# A nanobody against a bacterial isochorismatase family protein

The surface this nanobody covered, on a bacterial isochorismatase family protein, was largely hydrophobic: a strand, the loops around it and nearby helices. Structures and effects on binding throughout were a model's presumably reasonable guesses, and nothing was measured.

Target: MHEHWSASGFANTDLDFLLKQHHVSRVVLIGMRANTCIETTARFAQELGYHVTLIKDAIAAFRPEEMQATFELNAPTYAHAILTGEEFISGLPHAATSP

Starting nanobody: EVQLQASGGGLVQAGGSLRLSCAASGRTDSIFISAWFRQAPGKEREFVTAILVAVDVKSYTDSVKGRFTISRDNAKNTVYLEMNSLKPEDTAVYYCATVSVDSGVYITAGPIEFYWGQGTQVTVSS

The predicted pose of the binder on its target:
């Protein structure tokens, strides 16, 4: 059985409670599908108080219309940041710390 | 779970070149970011370069731009750091590091949290 994190990862589980006990507050999403599993996961995370970042060039869908609907219409309503991979990784020199 | 093994360090004269390797094993298909850091004696570990695996996008700290190149061989699950025009200031233990996703999600309390491999010593003599 495969671990199923996407659309149902937060719904009706202890996951949110456990993550907040460990002070987790940010999620970064990649993968597919932009207008279904990615969007559902992102919206649940946003409603639960997480800072939501999408890496748009690391997110895909089956058709261009699905990508357009996601990034031009839907994602701005739930994502706190919509970045390219280049934008995301260029911030690493300031975000990464020594163990 | 990912295991990382860094290699390729050594002694080289200023102006020389060296290639580091970071071989990954285990759940390598979950790797989101591969990176190189370095730590000089008495200093904190600092970022050198990273690659975002899914889109092959790279970032470099300013002091190594134009001299260092990160690359990846998917077939070998190995990330390389090609270091050219080496300077004594590049002397450090170099660490490879990764960030993994679980089903396309990376979750953190704030800073990016890396999993670290063992370091490899690079010494640049003048």

Numbering runs sequentially along each chain. The binder's CDR3 paired backbone to backbone with the target between Ser25 and Ile30, while CDR1, CDR2 and the framework covered the target's Gly85 to Pro99 region. Each variant was made from the best design so far, the parent, and compared with it. Substitutions are always the binder's, and the residues they touch are the target's.

## 1. Positions 59, 101 and 106

We begin with serine 59 to leucine in CDR2, plus valine 101 to proline and tyrosine 106 to phenylalanine in CDR3. The old residues touched Ile89, Ile30 and Val28, respectively. The binder ended up with far worse predicted binding and no reliable pose. Proline restricts the backbone and may have distorted CDR3, though no substitution was tested alone.

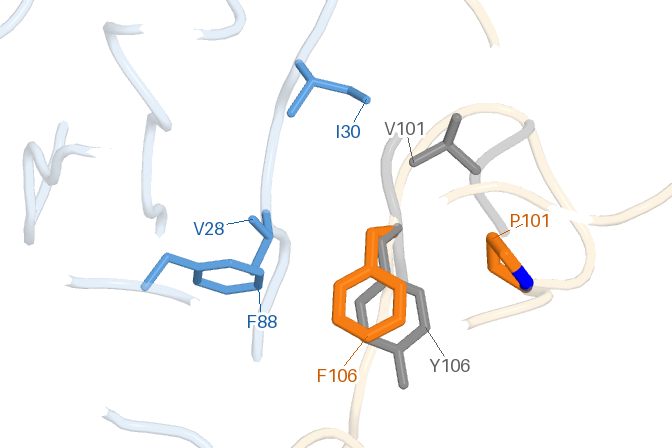
Tyrosine 106 to phenylalanine and valine 101 to proline near target Val28, Ile30 and Phe88, with old side chains gray, new ones orange and the target blue. Here and below, any dashes link polar atoms that lie close in one sampled model; the discussion ignores those that don't recur across predictions.

## 2. Positions 32, 107 and 110

Next came phenylalanine 32 to leucine, isoleucine 107 to valine and glycine 110 to serine. In CDR1, the phenylalanine lay against Val28, Ile30, Ile55 and Phe88. The isoleucine met Leu19, Val24 and Val27, and the glycine grazed Arg26. The prediction was a large regression from the parent. No convincing complex formed, perhaps because leucine filled less of the ring's hydrophobic patch.

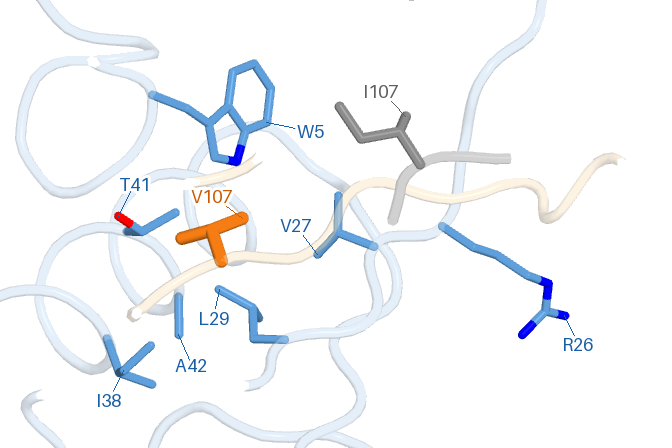
Isoleucine 107 to valine, overlaid on the parent's pose, near target Val27, Leu29 and Thr41.

## 3. Positions 57, 106 and 114

This variant combined valine 57 to alanine, tyrosine 106 to phenylalanine and phenylalanine 114 to tryptophan. The valine rested on Gly85 and Glu86, the tyrosine packed and paired with Val28, and the phenylalanine brushed Ala96. Against the parent, it likely won on binding, and all three were carried forward. Positions 57 and 106 kept their partners, while tryptophan reached Leu92, plausibly burying more hydrophobic surface. Binder Phe32 lost Val28, and binder Ile107 lost Val27.

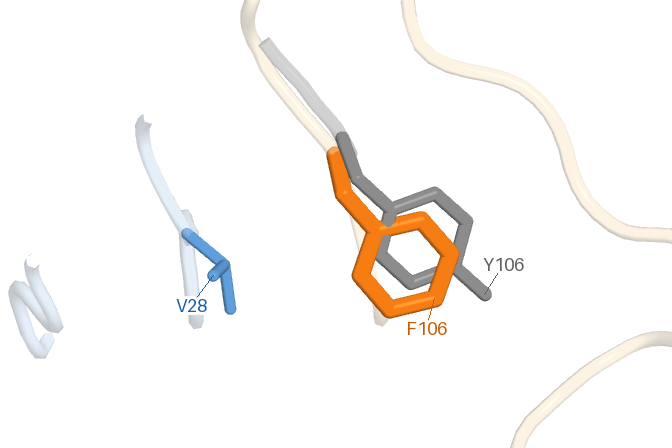
Tyrosine 106 to phenylalanine beside target Val28.

## 4. Positions 33, 55 and 106

Here we had isoleucine 33 to leucine, valine 55 to threonine and phenylalanine 106 to isoleucine, at sites touching Leu92, Asp57 with Ala58, and Val28. According to the prediction, the binder became far worse at holding the target. The new residues kept those contacts and added others, but binder Val101 left Ile30 and binder Thr108 lost its bond to Ser25. CDR3 may have sat less well.

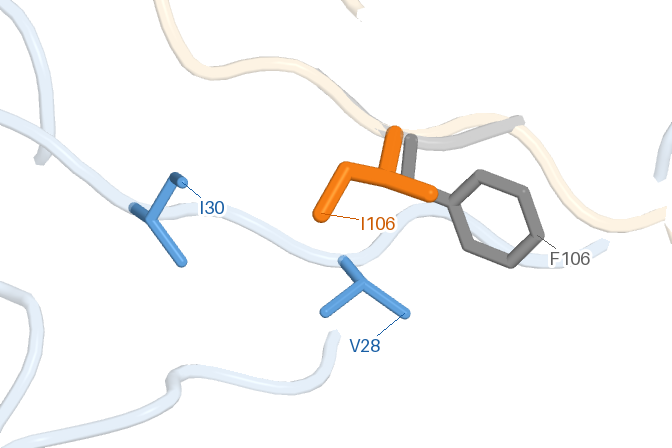
Phenylalanine 106 to isoleucine beside target Val28 and Ile30.

## 5. Position 112

Isoleucine 112 to tyrosine replaced a CDR3 side chain resting on Leu92. Predicted binding ended up worse. The ring reached Phe88 as well, but the pose shifted, and binder Val101 and Gly104 both lost Ile30. In this parent, accommodating the ring apparently cost more than it gained.

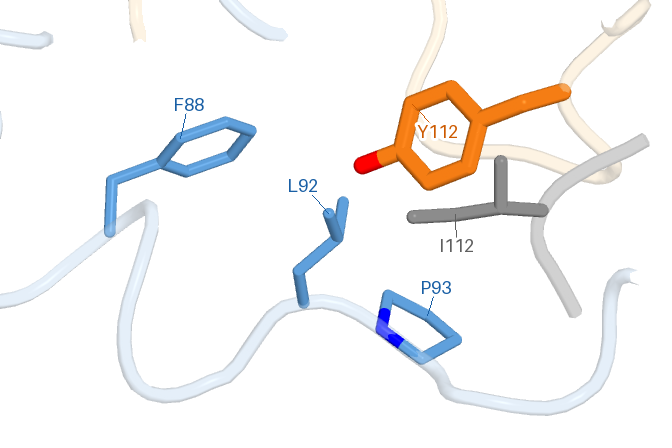
Isoleucine 112 to tyrosine among target Phe88, Leu92 and Pro93.

## 6. Positions 52, 59 and 104

Leucine 52 to tyrosine, serine 59 to arginine and glycine 104 to alanine altered residues that covered Gly85, touched Ile89 and bonded to Ile30's backbone, respectively. The forecast was a steep step down, with no dependable pose. Every side chain grew, so crowding was plausible.

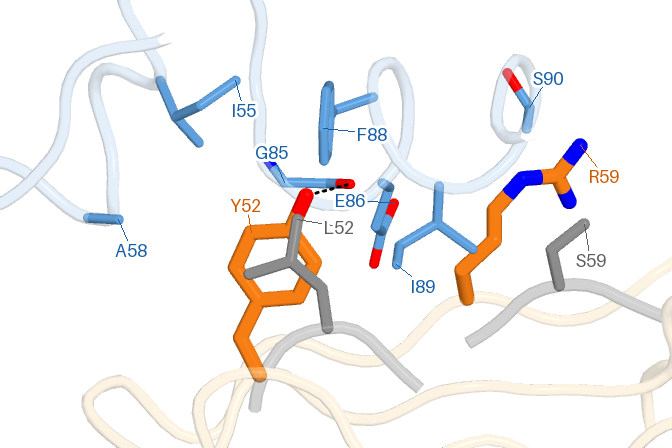
Leucine 52 to tyrosine and serine 59 to arginine near target Gly85, Phe88 and Ile89.

## 7. Positions 32, 104 and 106

Phenylalanine 32 to methionine came with glycine 104 to valine and phenylalanine 106 to lysine. The first ring touched Ile30, Ile55 and Phe88, and the other residues paired with Ile30 and Val28. The variant likely lost heavily to the parent. Methionine kept only Ile30, while valine and lysine made no lasting contact. Branching at 104 or charge at 106 may have undone the strand pairing.

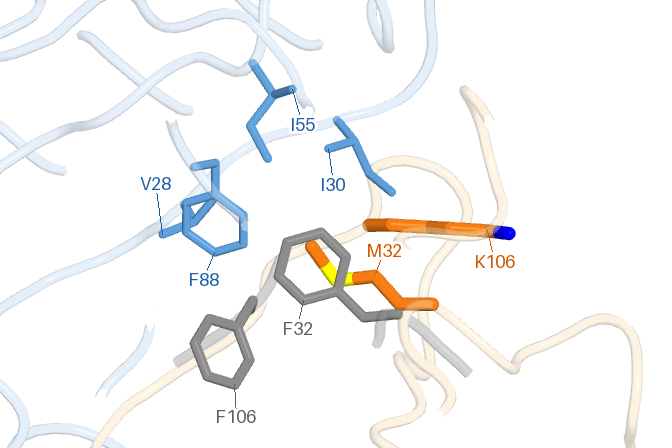
Phenylalanine 32 to methionine and phenylalanine 106 to lysine near target Val28, Ile30, Ile55 and Phe88.

## 8. Positions 51, 52 and 109

Now take isoleucine 51 to glutamate, leucine 52 to lysine and alanine 109 to tyrosine. The isoleucine grazed Ile89, the leucine covered Gly85, and the alanine skimmed His23 to Ser25. The modelled hold became much weaker, and placement was uncertain. Burying charges at hydrophobic CDR2 sites was probably costly.

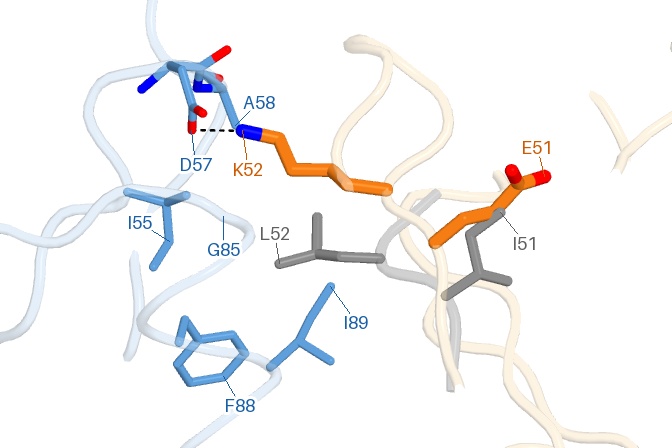
Leucine 52 to lysine and isoleucine 51 to glutamate near target Gly85, Phe88 and Ile89.

## 9. Position 109

Alanine 109 to asparagine changed that light contact with His23 to Ser25 alone. The binder was predicted to bind about as well as before, and the parent stayed. Asparagine hydrogen-bonded to Ser25 while binder Thr108 lost its bond there, seemingly an even trade.

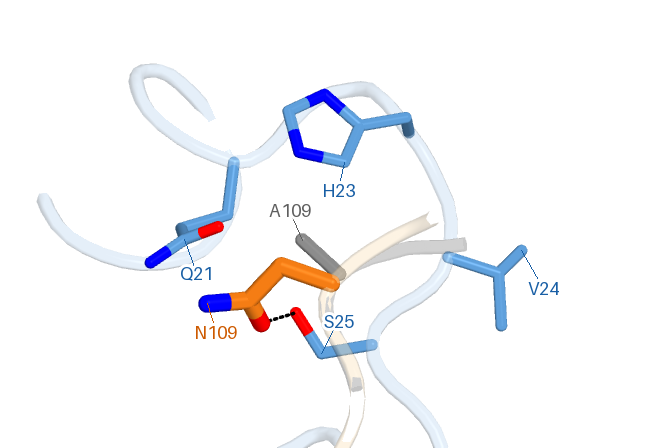
Alanine 109 to asparagine beside target His23, Val24 and Ser25.

## 10. Positions 32, 50 and 59

Phenylalanine 32 to methionine returned, with alanine 50 to tyrosine and serine 59 to asparagine. The ring had touched Ile30, Ile55 and Phe88, and both small residues Ile89. The computed result was a major regression, without a credible pose. Tyrosine may not have fitted alanine's space, although the lost ring was also suspect.

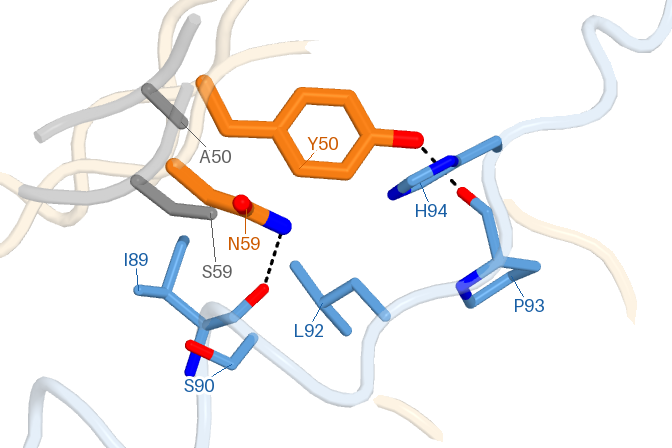
Alanine 50 to tyrosine and serine 59 to asparagine near target Ile89, Ser90 and Leu92.

## 11. Positions 50, 57 and 101

Alanine 50 to leucine, alanine 57 to lysine and valine 101 to methionine changed contacts with Ile89, Gly85 with Glu86, and Ile30. Against the parent, this likely lost badly. No trustworthy pose emerged, again suggesting little room for longer side chains.

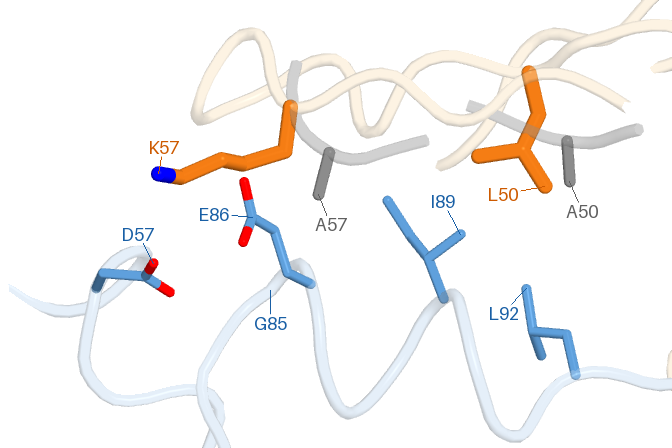
Alanine 57 to lysine and alanine 50 to leucine near target Gly85, Glu86 and Ile89.

## 12. Positions 106, 108 and 109

Within CDR3 came phenylalanine 106 to alanine, threonine 108 to glutamine and alanine 109 to serine. The ring lay on Val28, the threonine paired with Ser25 and Arg26, and the alanine was peripheral. The prediction made the binder worse at holding on. All three new residues merely brushed the target, and their backbone bonds vanished, suggesting that these side chains had helped position the strand.

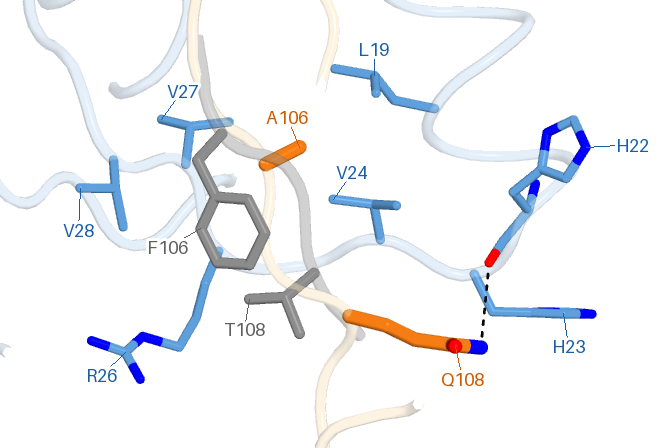
Phenylalanine 106 to alanine and threonine 108 to glutamine near target Val24, Arg26 and Val28.

## 13. Position 59

Serine 59 to glutamine lengthened a residue touching Ile89. Expected binding ended up about the same, so serine stayed. Glutamine also reached Ser90 and Pro93, showing that extra contact need not bring a predicted gain.

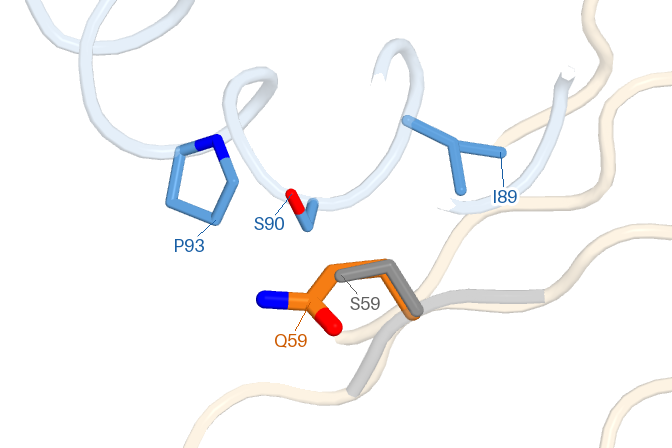
Serine 59 to glutamine beside target Ile89, Ser90 and Pro93.

## 14. Positions 32, 59 and 109

Phenylalanine 32 to leucine joined serine 59 to aspartate and alanine 109 to valine. The old residues met the Ile30 patch, Ile89 and, lightly, His23 to Ser25. The prediction fell far below the parent. Aspartate hydrogen-bonded to His94 and valine met Val24, but leucine only grazed Ile30, and CDR3 contacts slipped. Losing the ring probably contributed.

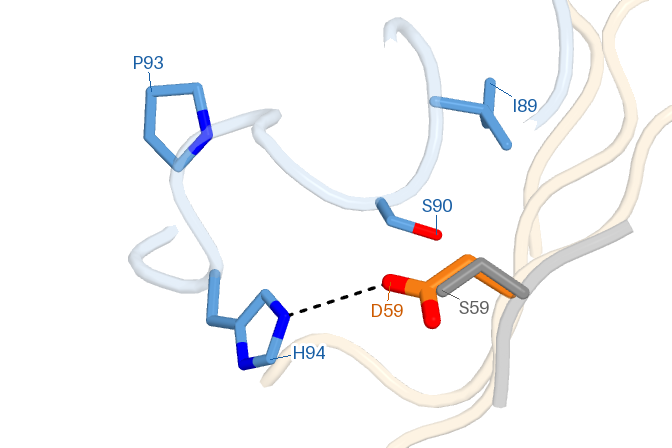
Serine 59 to aspartate near target Ile89, Ser90 and His94.

## 15. Position 108

Threonine 108 to isoleucine replaced the residue paired with Ser25 and Arg26. It likely lost to the parent on binding. Isoleucine settled on Val28 and Phe88 instead, and binder Val101 and Gly104 lost Ile30. The hydrophobic side chain apparently pulled the loop out of register.

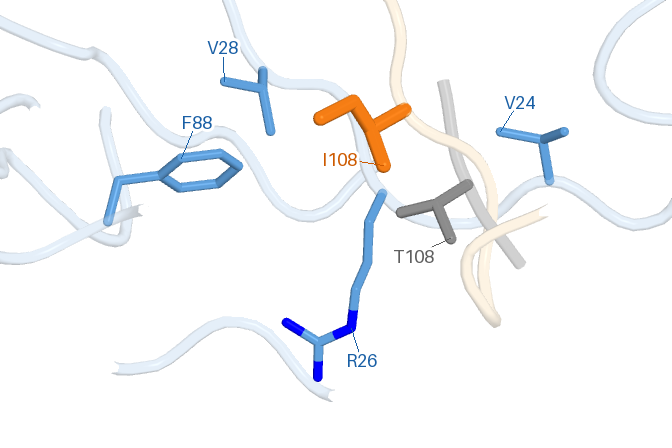
Threonine 108 to isoleucine among target Arg26, Val28 and Phe88.

## 16. Positions 33, 58 and 108

Isoleucine 33 to threonine, lysine 58 to arginine and threonine 108 to methionine changed residues that touched Leu92, grazed Ile89 and paired with Ser25 and Arg26. The modelled grip became far worse. Positions 33 and 58 made only glancing contact. Methionine went to Phe88 without the backbone bonds, perhaps misplacing the loop as isoleucine had.

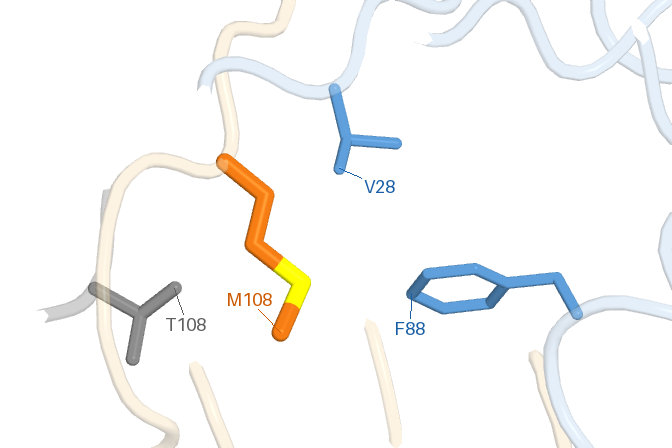
Threonine 108 to methionine near target Val28 and Phe88, with the old binder overlaid on the new pose.

## 17. Positions 55, 59 and 105

Valine 55 to aspartate, serine 59 to glycine and valine 105 to serine altered contacts with Asp57 and Ala58, Ile89, and Val27. Predicted binding ended up much worse, with no settled pose. Repulsion from target Asp57 and lost hydrophobic packing at 105 were both plausible.

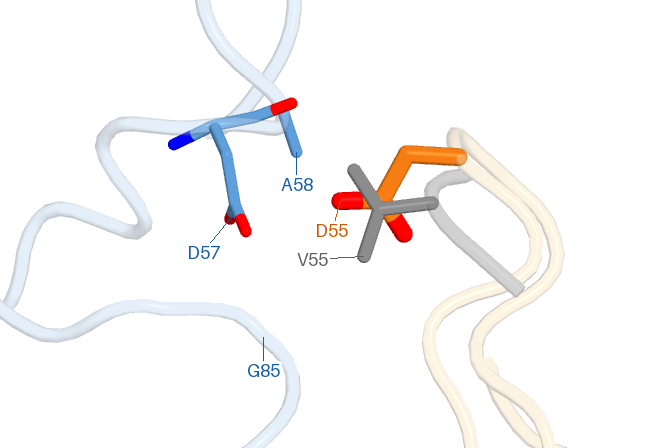
Valine 55 to aspartate near target Asp57, Ala58 and Gly85.

## 18. Position 107

Isoleucine 107 to alanine shortened a side chain lying on Leu19 and Val24. The prediction was an improvement, and this became the parent. Alanine kept only Leu19. The contacts did not explain the gain, though less bulk may have eased the strand's fit.

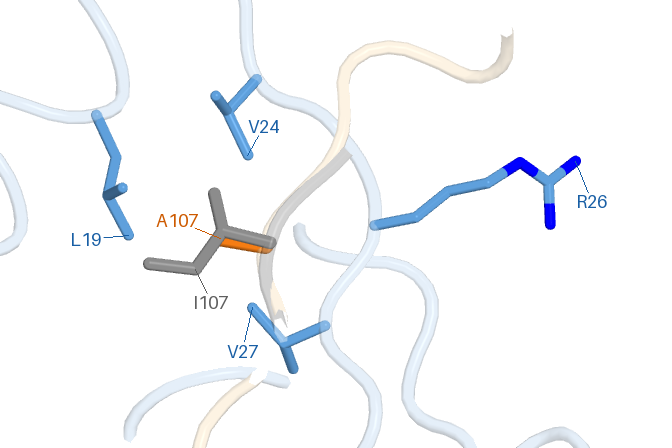
Isoleucine 107 to alanine near target Leu19, Val24 and Val27.

## 19. Positions 103, 105 and 112

Serine 103 to asparagine came with valine 105 to isoleucine and isoleucine 112 to tyrosine. The serine had no stable partner, the valine touched Val27 and Leu29, and the isoleucine Leu92. This likely beat the parent, and all three were kept. Asparagine remained unengaged, the new isoleucine added Thr41, and tyrosine added Pro93. Tyrosine had been unfavorable alone in variant 5, so either its changed surroundings suited it or the other substitutions outweighed it.

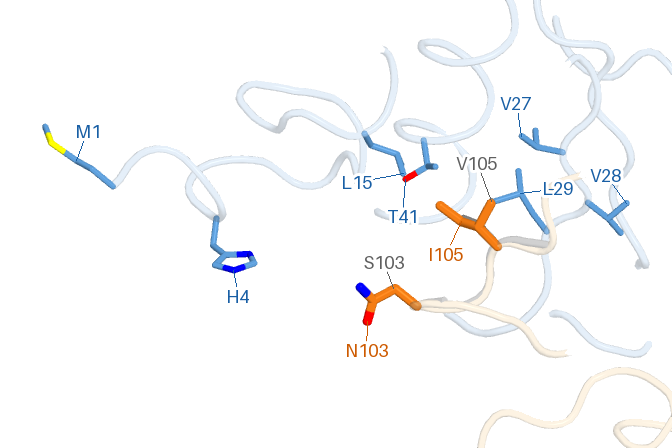
Valine 105 to isoleucine and serine 103 to asparagine near target Val27, Leu29 and Thr41.

## What this target wants

Variant 19 was the best overall, with a confidently modelled interface and far better predicted binding than the start.

Final nanobody: EVQLQASGGGLVQAGGSLRLSCAASGRTDSIFISAWFRQAPGKEREFVTAILVAVDAKSYTDSVKGRFTISRDNAKNTVYLEMNSLKPEDTAVYYCATVSVDNGIFATAGPYEWYWGQGTQVTVSS

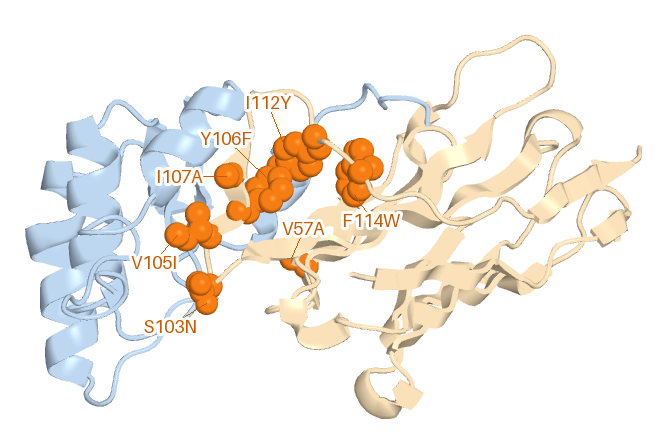
The final complex, with the target pale blue, the binder pale orange and side chains differing from the start as orange spheres.

The predictions favored a CDR3 lying in register along the target's strand, held by backbone bonds from binder Gly104, Phe106 and Thr108. Around those bonds, they favored a hydrophobic residue at 105, an aromatic at 106 and a small one at 107. Binder Val101 lost target Ile30 in every poorer variant that still had a pose.

Elsewhere, they favored binder Phe32 on the patch of target Ile30, Ile55 and Phe88, small residues at 50 and 57, and hydrophobic ones at 52 and 55. Binder Tyr112 and Trp114 covered target Leu92. Much of this evidence came from combined substitutions, so individual credit stayed uncertain.

Positions 59 and 109 tolerated glutamine and asparagine, respectively, without predicted benefit. The predictions argued against charge or added bulk at the close CDR2 contacts, larger hydrophobic residues at 108, and new contacts gained at the expense of the strand pairing.